The target is acyl carrier protein from Actinomycetes.

Target sequence: MSSTYDRLVTLLAEGFGIEPEEVQPETTFADLDLDSLALVELTLAAQEEFGISLGDEDLHATNSMAQTVDVLESKTVAL

Starting nanobody, numbered sequentially along the chain: EVQLVESGGGLVQPGGSLTLSCAASGFTISKFHSAWYRQAPGKKRELVAGIGRYGGLEYMDSVKGRFTISRDNAKNSVYLQMNSLRAEDTAVYYCATLVTIRSGGRPIFALLWGQGTLVTVSS

A model of the two together, with the target as the first chain:
Amino acid sequence: MSSTYDRLVTLLAEGFGIEPEEVQPETTFADLDLDSLALVELTLAAQEEFGISLGDEDLHATNSMAQTVDVLESKTVAL
Amino acid sequence: EVQLVESGGGLVQPGGSLTLSCAASGFTISKFHSAWYRQAPGKKRELVAGIGRYGGLEYMDSVKGRFTISRDNAKNSVYLQMNSLRAEDTAVYYCATLVTIRSGGRPIFALLWGQGTLVTVSS
């Protein structure tokens, strides 16, 4: 089981009311109707969940879940 | 046994090129996030380039436009193409793969390291 992808899906479900079946690797945050405030909140939650530092441009409305997993893991390898 | 083995290091003149290879055995490298690091004498090991499991690419600023990370799934290998080499690129280069280990509660990330390959850029 890919822990990063699964943790991201869980974060979306628990914090943002998004059902896991709404999410596939190609799904974008825009597809999920997450606005700019929700993305700020998601960024803060992801920093805590993954123990990483994220900037304003790291989670974008046009990013897919797959791209987001790569971003999260890239910040992890940078530590 | 799982392992990463780097090759391709050597002595090269400034402006030259070198291709580093990282062959994985015992696991499928494309299922994991992989990266190249380097460590010059007396300096901290630093992240040079990364390739995500979904193909995302990341480079440190000083190597952008000069270095290219890639993956060949058929050869179970990750590569670093280094062009326009400079003296400051002299270092031992390490391949690493991000793995997960279980430790009560949340999973813990760890890096699986290769042995390293020396790149020397000198006139």
């Amino acid at each position: 089981m890919s822990s990063t992808y699964d943790r991201l899906v869980t974060l979306l479900a628990e914090g943002f009311g998004i059902e896991p079946e709404e999410v596939q690797p190609e799904t974008t945050f825009a597809d999920l109707d997450l606005d700019s405030l929700a993305l700020v909140e998601l960024t803060l939650a992801a920093q805590e969940e993954f123990g990483i530092s994220l900037g304003d441009e790291d989670l974008h409305a046009t990013n897919s879940m797959a791209q987001t997993v790569d971003v999260l893991e890239s910040k992890t390898v940078a530590l | 046994e799982v392992q990463l083995v780097e090759s391709g290091g050597g002595l090269v003149q400034p402006g030259g090129s070198l291709t580093l290879s990282c062959a994985a055995s015992g696991f499928t490298i494309s299922k994991f996030h992989s990266a190249w690091y380097r460590q010059a004498p007396g300096k901290k090991r630093e992240l040079v380039a990364g390739i995500g499991r979904y193909g995302g690419l990341e480079y440190m600023d000083s190597v952008k436009g000069r270095f290219t990370i890639s993956r060949d799934n058929a050869k179970n290998s990750v590569y670093l193409q280094m062009n326009s080499l400079r003296a400051e690129d002299t270092a031992v280069y390490y391949c690493a793969t991000l793995v997960t280990i279980r430790s009560g509660g949340r999973p813990i990330f760890a890096l699986l390291w290769g042995q390293g390959t020396l790149v020397t850029v000198s006139s």

All structures here are computed, so every effect on binding is a prediction rather than a measurement.

## Valine 33 and serine 56

What happens when the nanobody takes H to V at position 33, in CDR1, and G to S at position 56, in CDR2? The pair is predicted to be very harmful. In the starting design, our first reference, H33 rests against the target's helical E73, S74 and V77, while the G56 backbone hydrogen-bonds to target D70. The variant has no reliable docked arrangement, and either mutation could be responsible.

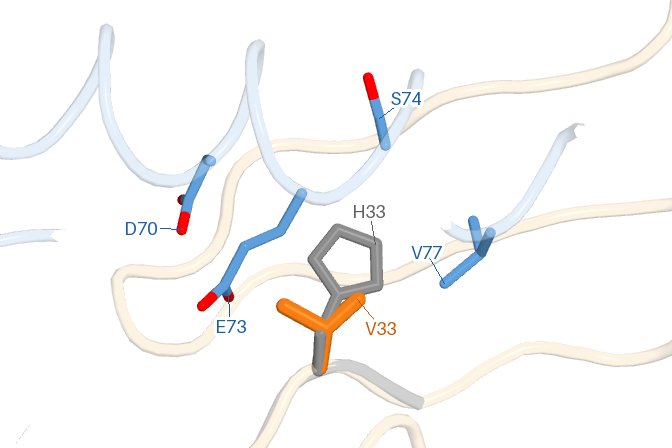
H to V at position 33, overlaid on the reference pose, with the old side chain gray, the new one orange and target D70, E73, S74 and V77 blue. Dashes in these pictures mark polar contacts in a single prediction; a bond that most other predictions lack is treated as absent in the text.

## Asparagine 109

How does F to N at position 109, in CDR3, fare? It is predicted to be harmless but no improvement, so the reference stays. The phenylalanine leans on target T76, whereas asparagine only grazes target T4, R7 and T76. Elsewhere, binder R53 gains contact with target V69, and binder R106 loses its salt bridge to target E49. The ring appears dispensable.

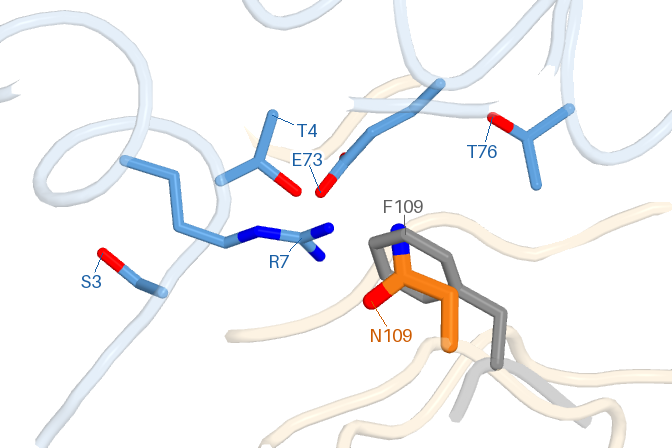
F to N at position 109, beside target T4, R7 and T76.

## Lysine 33

What does H to K at position 33 do? This mutation is predicted to be very harmful. A flexible, positively charged chain replaces the ring lying against target E73, S74 and V77. Lysine could in principle pair with that glutamate, but no convincing complex emerges, suggesting that opposite charge alone is not enough.

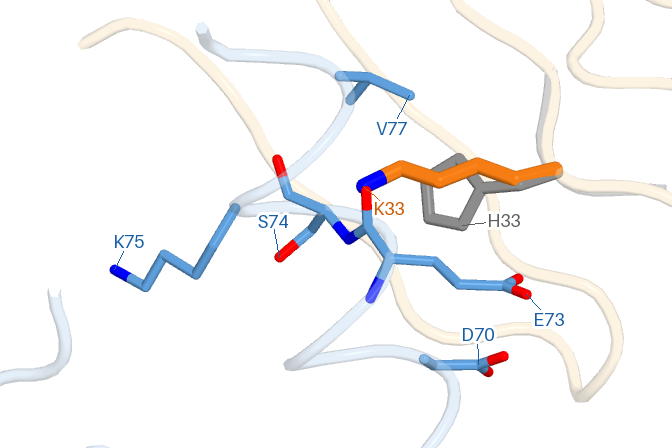
H to K at position 33, overlaid on the reference pose near target E73, S74 and V77.

## Asparagine 33

And H to N at position 33? The prediction is again very harmful, with no dependable placement on the target. Asparagine can mimic some of histidine's hydrogen bonding but has less surface, so the ring's broad contact with the helix may be what matters.

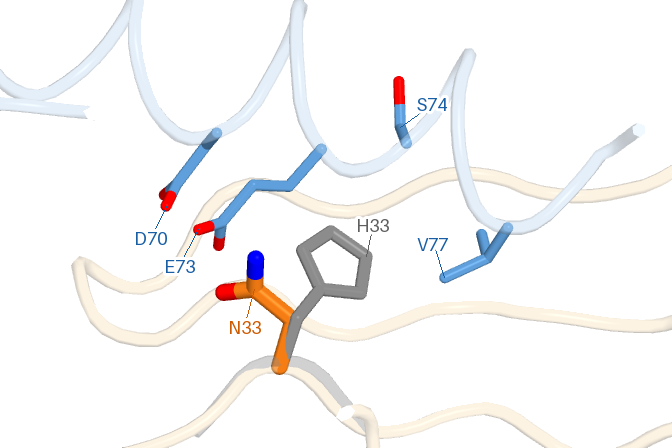
H to N at position 33, overlaid on the reference pose near target E73, S74 and V77.

## Arginine 54 and asparagine 106

What about Y to R at position 54, in CDR2, with R to N at position 106, in CDR3? Together they are predicted to be highly harmful. Binder Y54 covers target A66, V69 and D70, while binder R106 forms a salt bridge with target E49 but sits near the like-charged target R7. The variant's pose is too uncertain to show which change does the damage.

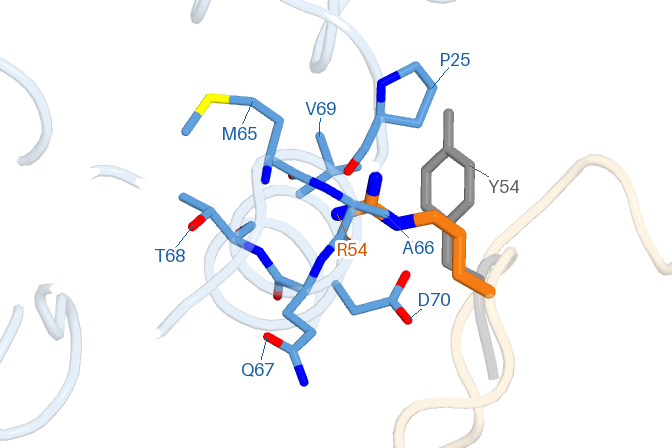
Y to R at position 54, overlaid on the reference pose near target A66, V69 and D70.

## Aspartate 100

How does the design respond to T to D at position 100, in CDR3? The mutation is predicted to be helpful, and this variant becomes the reference. Threonine hydrogen-bonds to target S3, and aspartate keeps such a bond while fitting more closely against it. Binder R53 also gains contact with target V69. Target S3 begins a helix, where exposed backbone NH groups often welcome a negative charge, which may explain the gain.

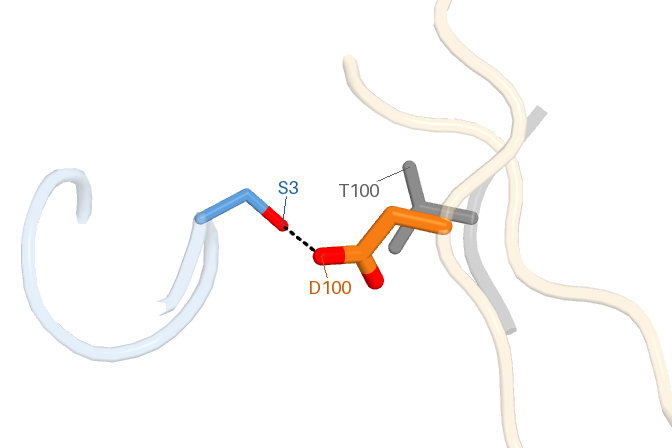
T to D at position 100, beside target S3.

## Serine 100

What follows from D to S at position 100? It is predicted to be very harmful. Aspartate both bonds to and nestles against target S3, whereas the serine variant cannot be placed with confidence. Serine has a hydroxyl, as the original threonine does, so hydrogen-bonding ability alone seems insufficient, and size may also count.

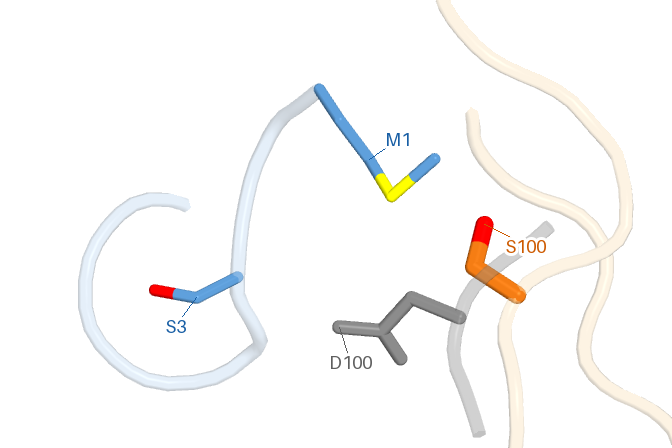
D to S at position 100, with target M1 and S3.

## Lysine 54

What is the effect of Y to K at position 54? It is predicted to be severely harmful, leaving no trustworthy binding pose. This time the position is tested alone. Tyrosine's broad ring probably suits the small hydrophobic patch at target A66 and V69 better than a charged chain does, even with target D70 nearby.

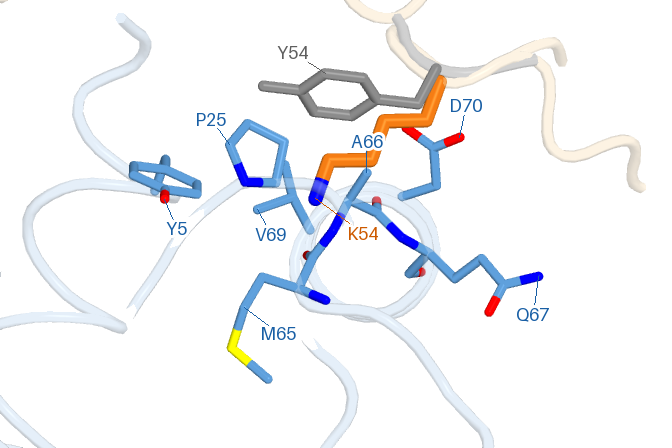
Y to K at position 54, overlaid on the reference pose near target A66, V69 and D70.

## Asparagine 56 and tyrosine 100

How do G to N at position 56 and D to Y at position 100 fare together? The combination is predicted to be very harmful. In the reference, these positions hydrogen-bond to target D70 and S3 respectively, but the variant finds no clear fit. Asparagine might distort the CDR2 turn, or tyrosine might crowd the start of the target helix; the effects cannot be separated.

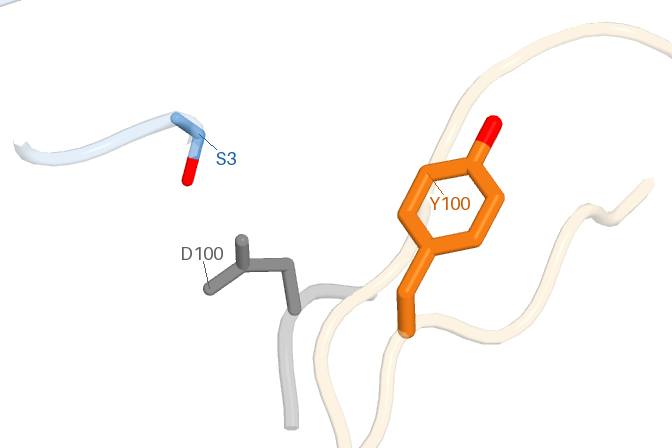
D to Y at position 100, overlaid on the reference pose near target S3.

## Tyrosine 33 and glycine 108

What comes of H to Y at position 33 with I to G at position 108, in CDR3? The pair is predicted to be helpful, and both mutations join the reference. Tyrosine meets target E73, S74 and V77 just as histidine does, with a larger ring. Binder I108 has no consistent contact, while G108 brushes target R7. Binder R53 gains a hydrogen bond to target S2, and binder R106 loses one to the target's E49 backbone. The benefit could come from the ring, a more pliable CDR3, or both.

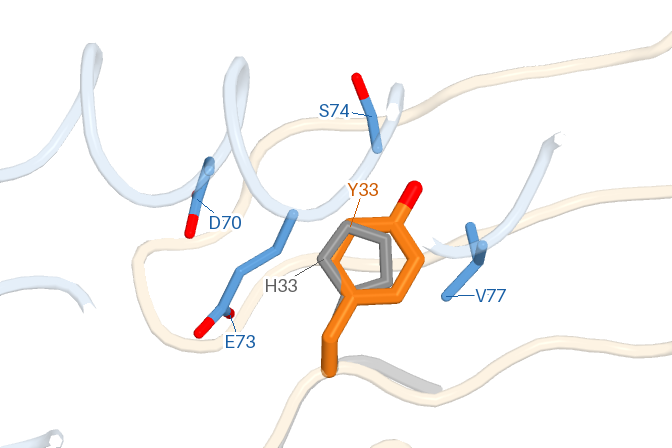
H to Y at position 33, beside target E73, S74 and V77.

## Threonine 33

Where does Y to T at position 33 lead? It is predicted to be harmful. Threonine touches and hydrogen-bonds to target E73 but no longer reaches target S74 or V77. Although binder Y37 gains contact with V77, binder R53 loses its hold on target S2, and binder D100 loses its hydrogen bond to target S3. The new polar bond apparently cannot replace the ring's coverage.

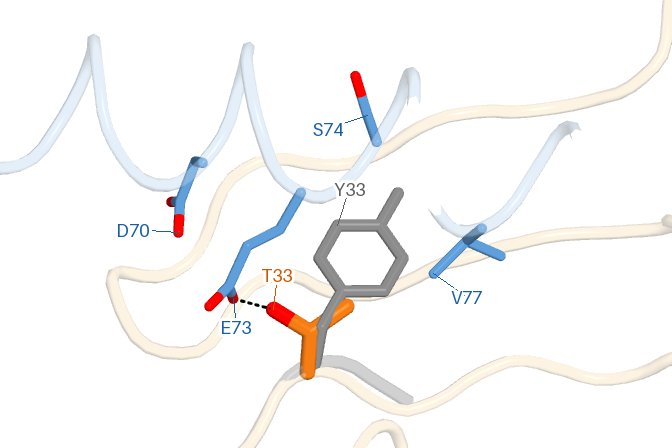
Y to T at position 33, with target E73, S74 and V77.

## Lysine 111

What does L to K at position 111, in CDR3, bring? The change is predicted to be harmful. Leucine only skims target V77, whereas lysine lies against it and hydrogen-bonds to the backbone of target V77 and L79. These added contacts do not explain the result, and the reference keeps its leucine.

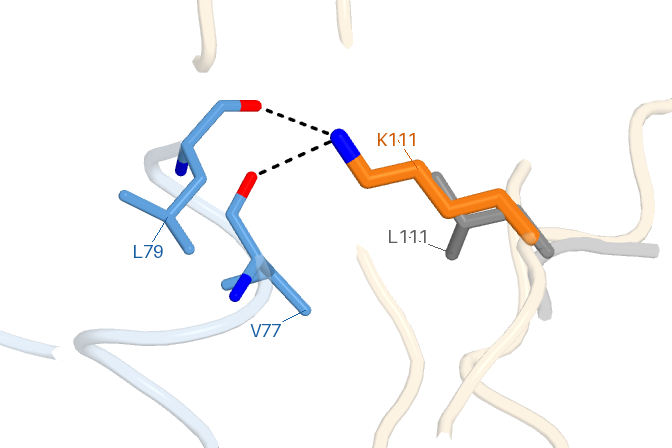
L to K at position 111, beside target V77 and L79.

## Isoleucine 55

How does CDR2 take G to I at position 55? This is predicted to be very harmful. Binder G55 is part of a turn whose backbone hydrogen-bonds to target D70, and with isoleucine the docking becomes unreliable. Glycine allows backbone angles that a branched residue resists, so the mutation may deform that turn.

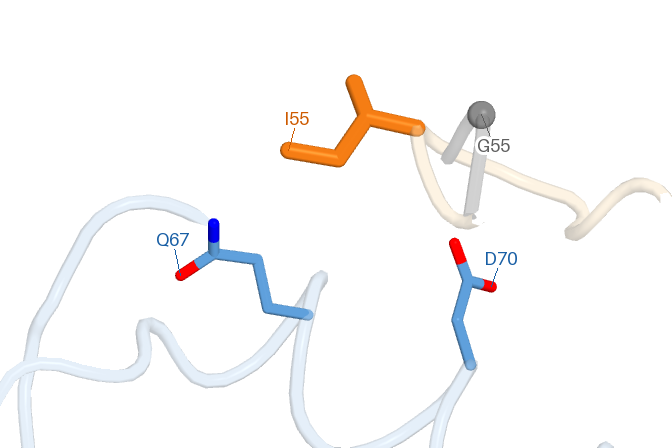
G to I at position 55, with target Q67 and D70.

## Threonine 109

What happens with F to T at position 109? It is predicted to be helpful and is carried into the reference. The ring's contact with target T76 gives way to light touches on target T4 and T76. Nearby, binder D100 gains a hydrogen bond to the backbone of target S3, and the binder's G108 backbone bonds to S3 too. Binder R53 loses its bond to target S2, and binder P107 its contact with target R7.

Threonine may let CDR3 settle around target S3. Asparagine brings no such benefit, but it is tested in an earlier reference, so the difference could lie in the side chain or its neighbors.

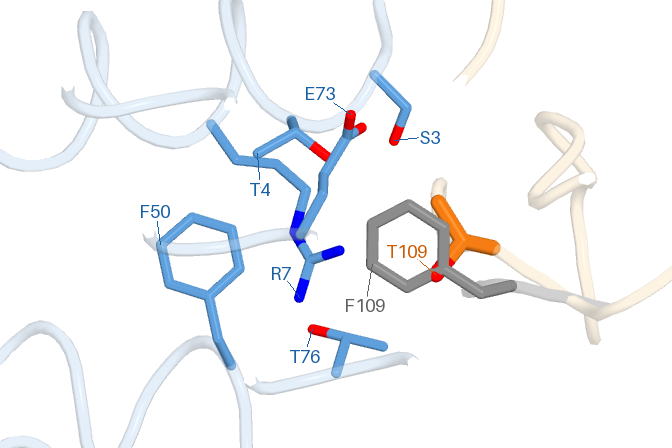
F to T at position 109, with target S3, T4, R7 and T76.

## Threonine 33 alongside threonine 109

With binder T109 in place, how does Y to T at position 33 fare? Here it is predicted to be very harmful. Without the ring across target E73, S74 and V77, no credible pose remains. The same mutation costs more than before, showing how much an effect can depend on the rest of the design.

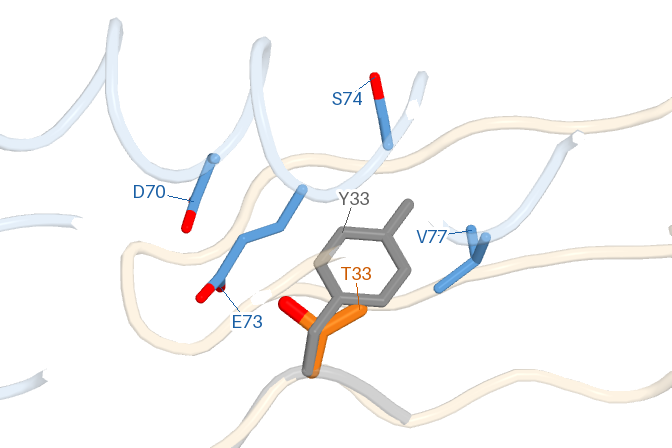
Y to T at position 33, overlaid on the reference pose near target E73, S74 and V77.

## Alanine 52 and histidine 58

What about G to A at position 52 and E to H at position 58, both in CDR2? The pair is predicted to be harmful. Alanine presses against target D70, which glycine hardly reaches, and histidine gives up the glutamate's contact with target S74. The backbone hydrogen bonds from binder R53, G55 and G56 to D70 disappear. The added methyl group may push the turn away, though neither mutation is tested alone.

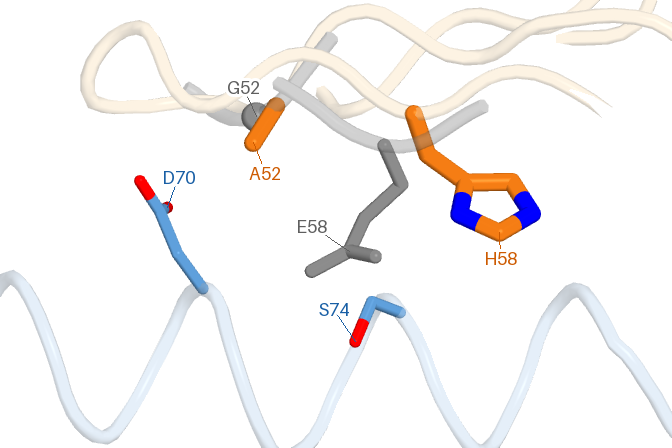
G to A at position 52 and E to H at position 58, with target D70 and S74.

## Isoleucine 98

What is the result of L to I at position 98, in CDR3? It is predicted to be very harmful. Leucine sits against target E73, T76 and V77, while isoleucine keeps E73 and V77 but misses T76. The two are the same size, so branching closer to the backbone probably spoils the fit.

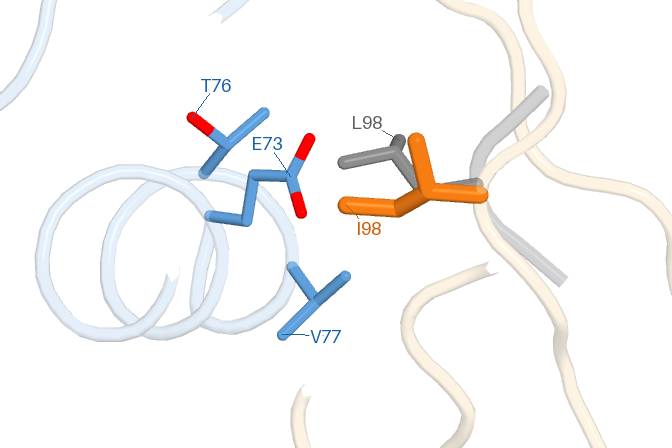
L to I at position 98, beside target E73, T76 and V77.

## What this target wants

The best design combines H to Y at position 33, T to D at position 100, I to G at position 108 and F to T at position 109. It is predicted to be far better than the start, with moderate confidence in its modeled interface.

Final sequence: EVQLVESGGGLVQPGGSLTLSCAASGFTISKFYSAWYRQAPGKKRELVAGIGRYGGLEYMDSVKGRFTISRDNAKNSVYLQMNSLRAEDTAVYYCATLVDIRSGGRPGTALLWGQGTLVTVSS

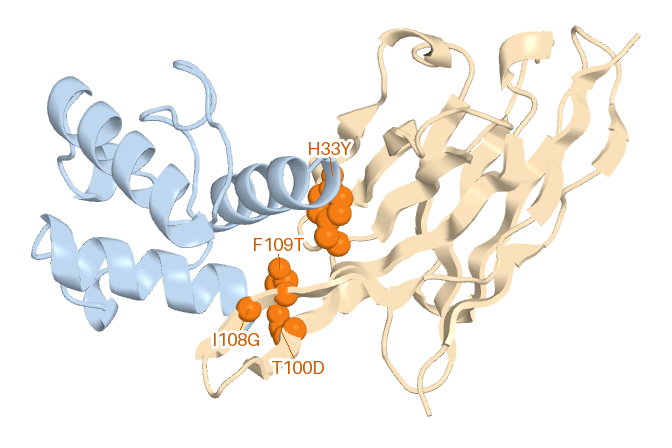
The whole final complex, with the target pale blue, the binder pale orange and side chains that differ from the start as orange spheres.

The predictions favor a binder that covers the target helix from E73 to V77 with an aromatic ring at position 33 and leucine at 98. The binder's framework residues Y37 and L47 extend that contact around target V77 and A78, and binder E58 meets target S74.

In CDR2, they favor a glycine-rich turn whose backbone, from positions 53 to 56, hydrogen-bonds to target D70. Binder R53 adds a salt bridge to target E73, and binder Y54 covers target A66 and V69. In CDR3, they favor aspartate at 100 against target S3, accompanied by glycine at 108 and threonine at 109.

They argue against non-aromatic residues at binder position 33, lysine at 54 or 111, isoleucine at 98 and serine at 100. Glycine is best kept at 55, and probably at 52 and 56, although the evidence there comes only from paired mutations.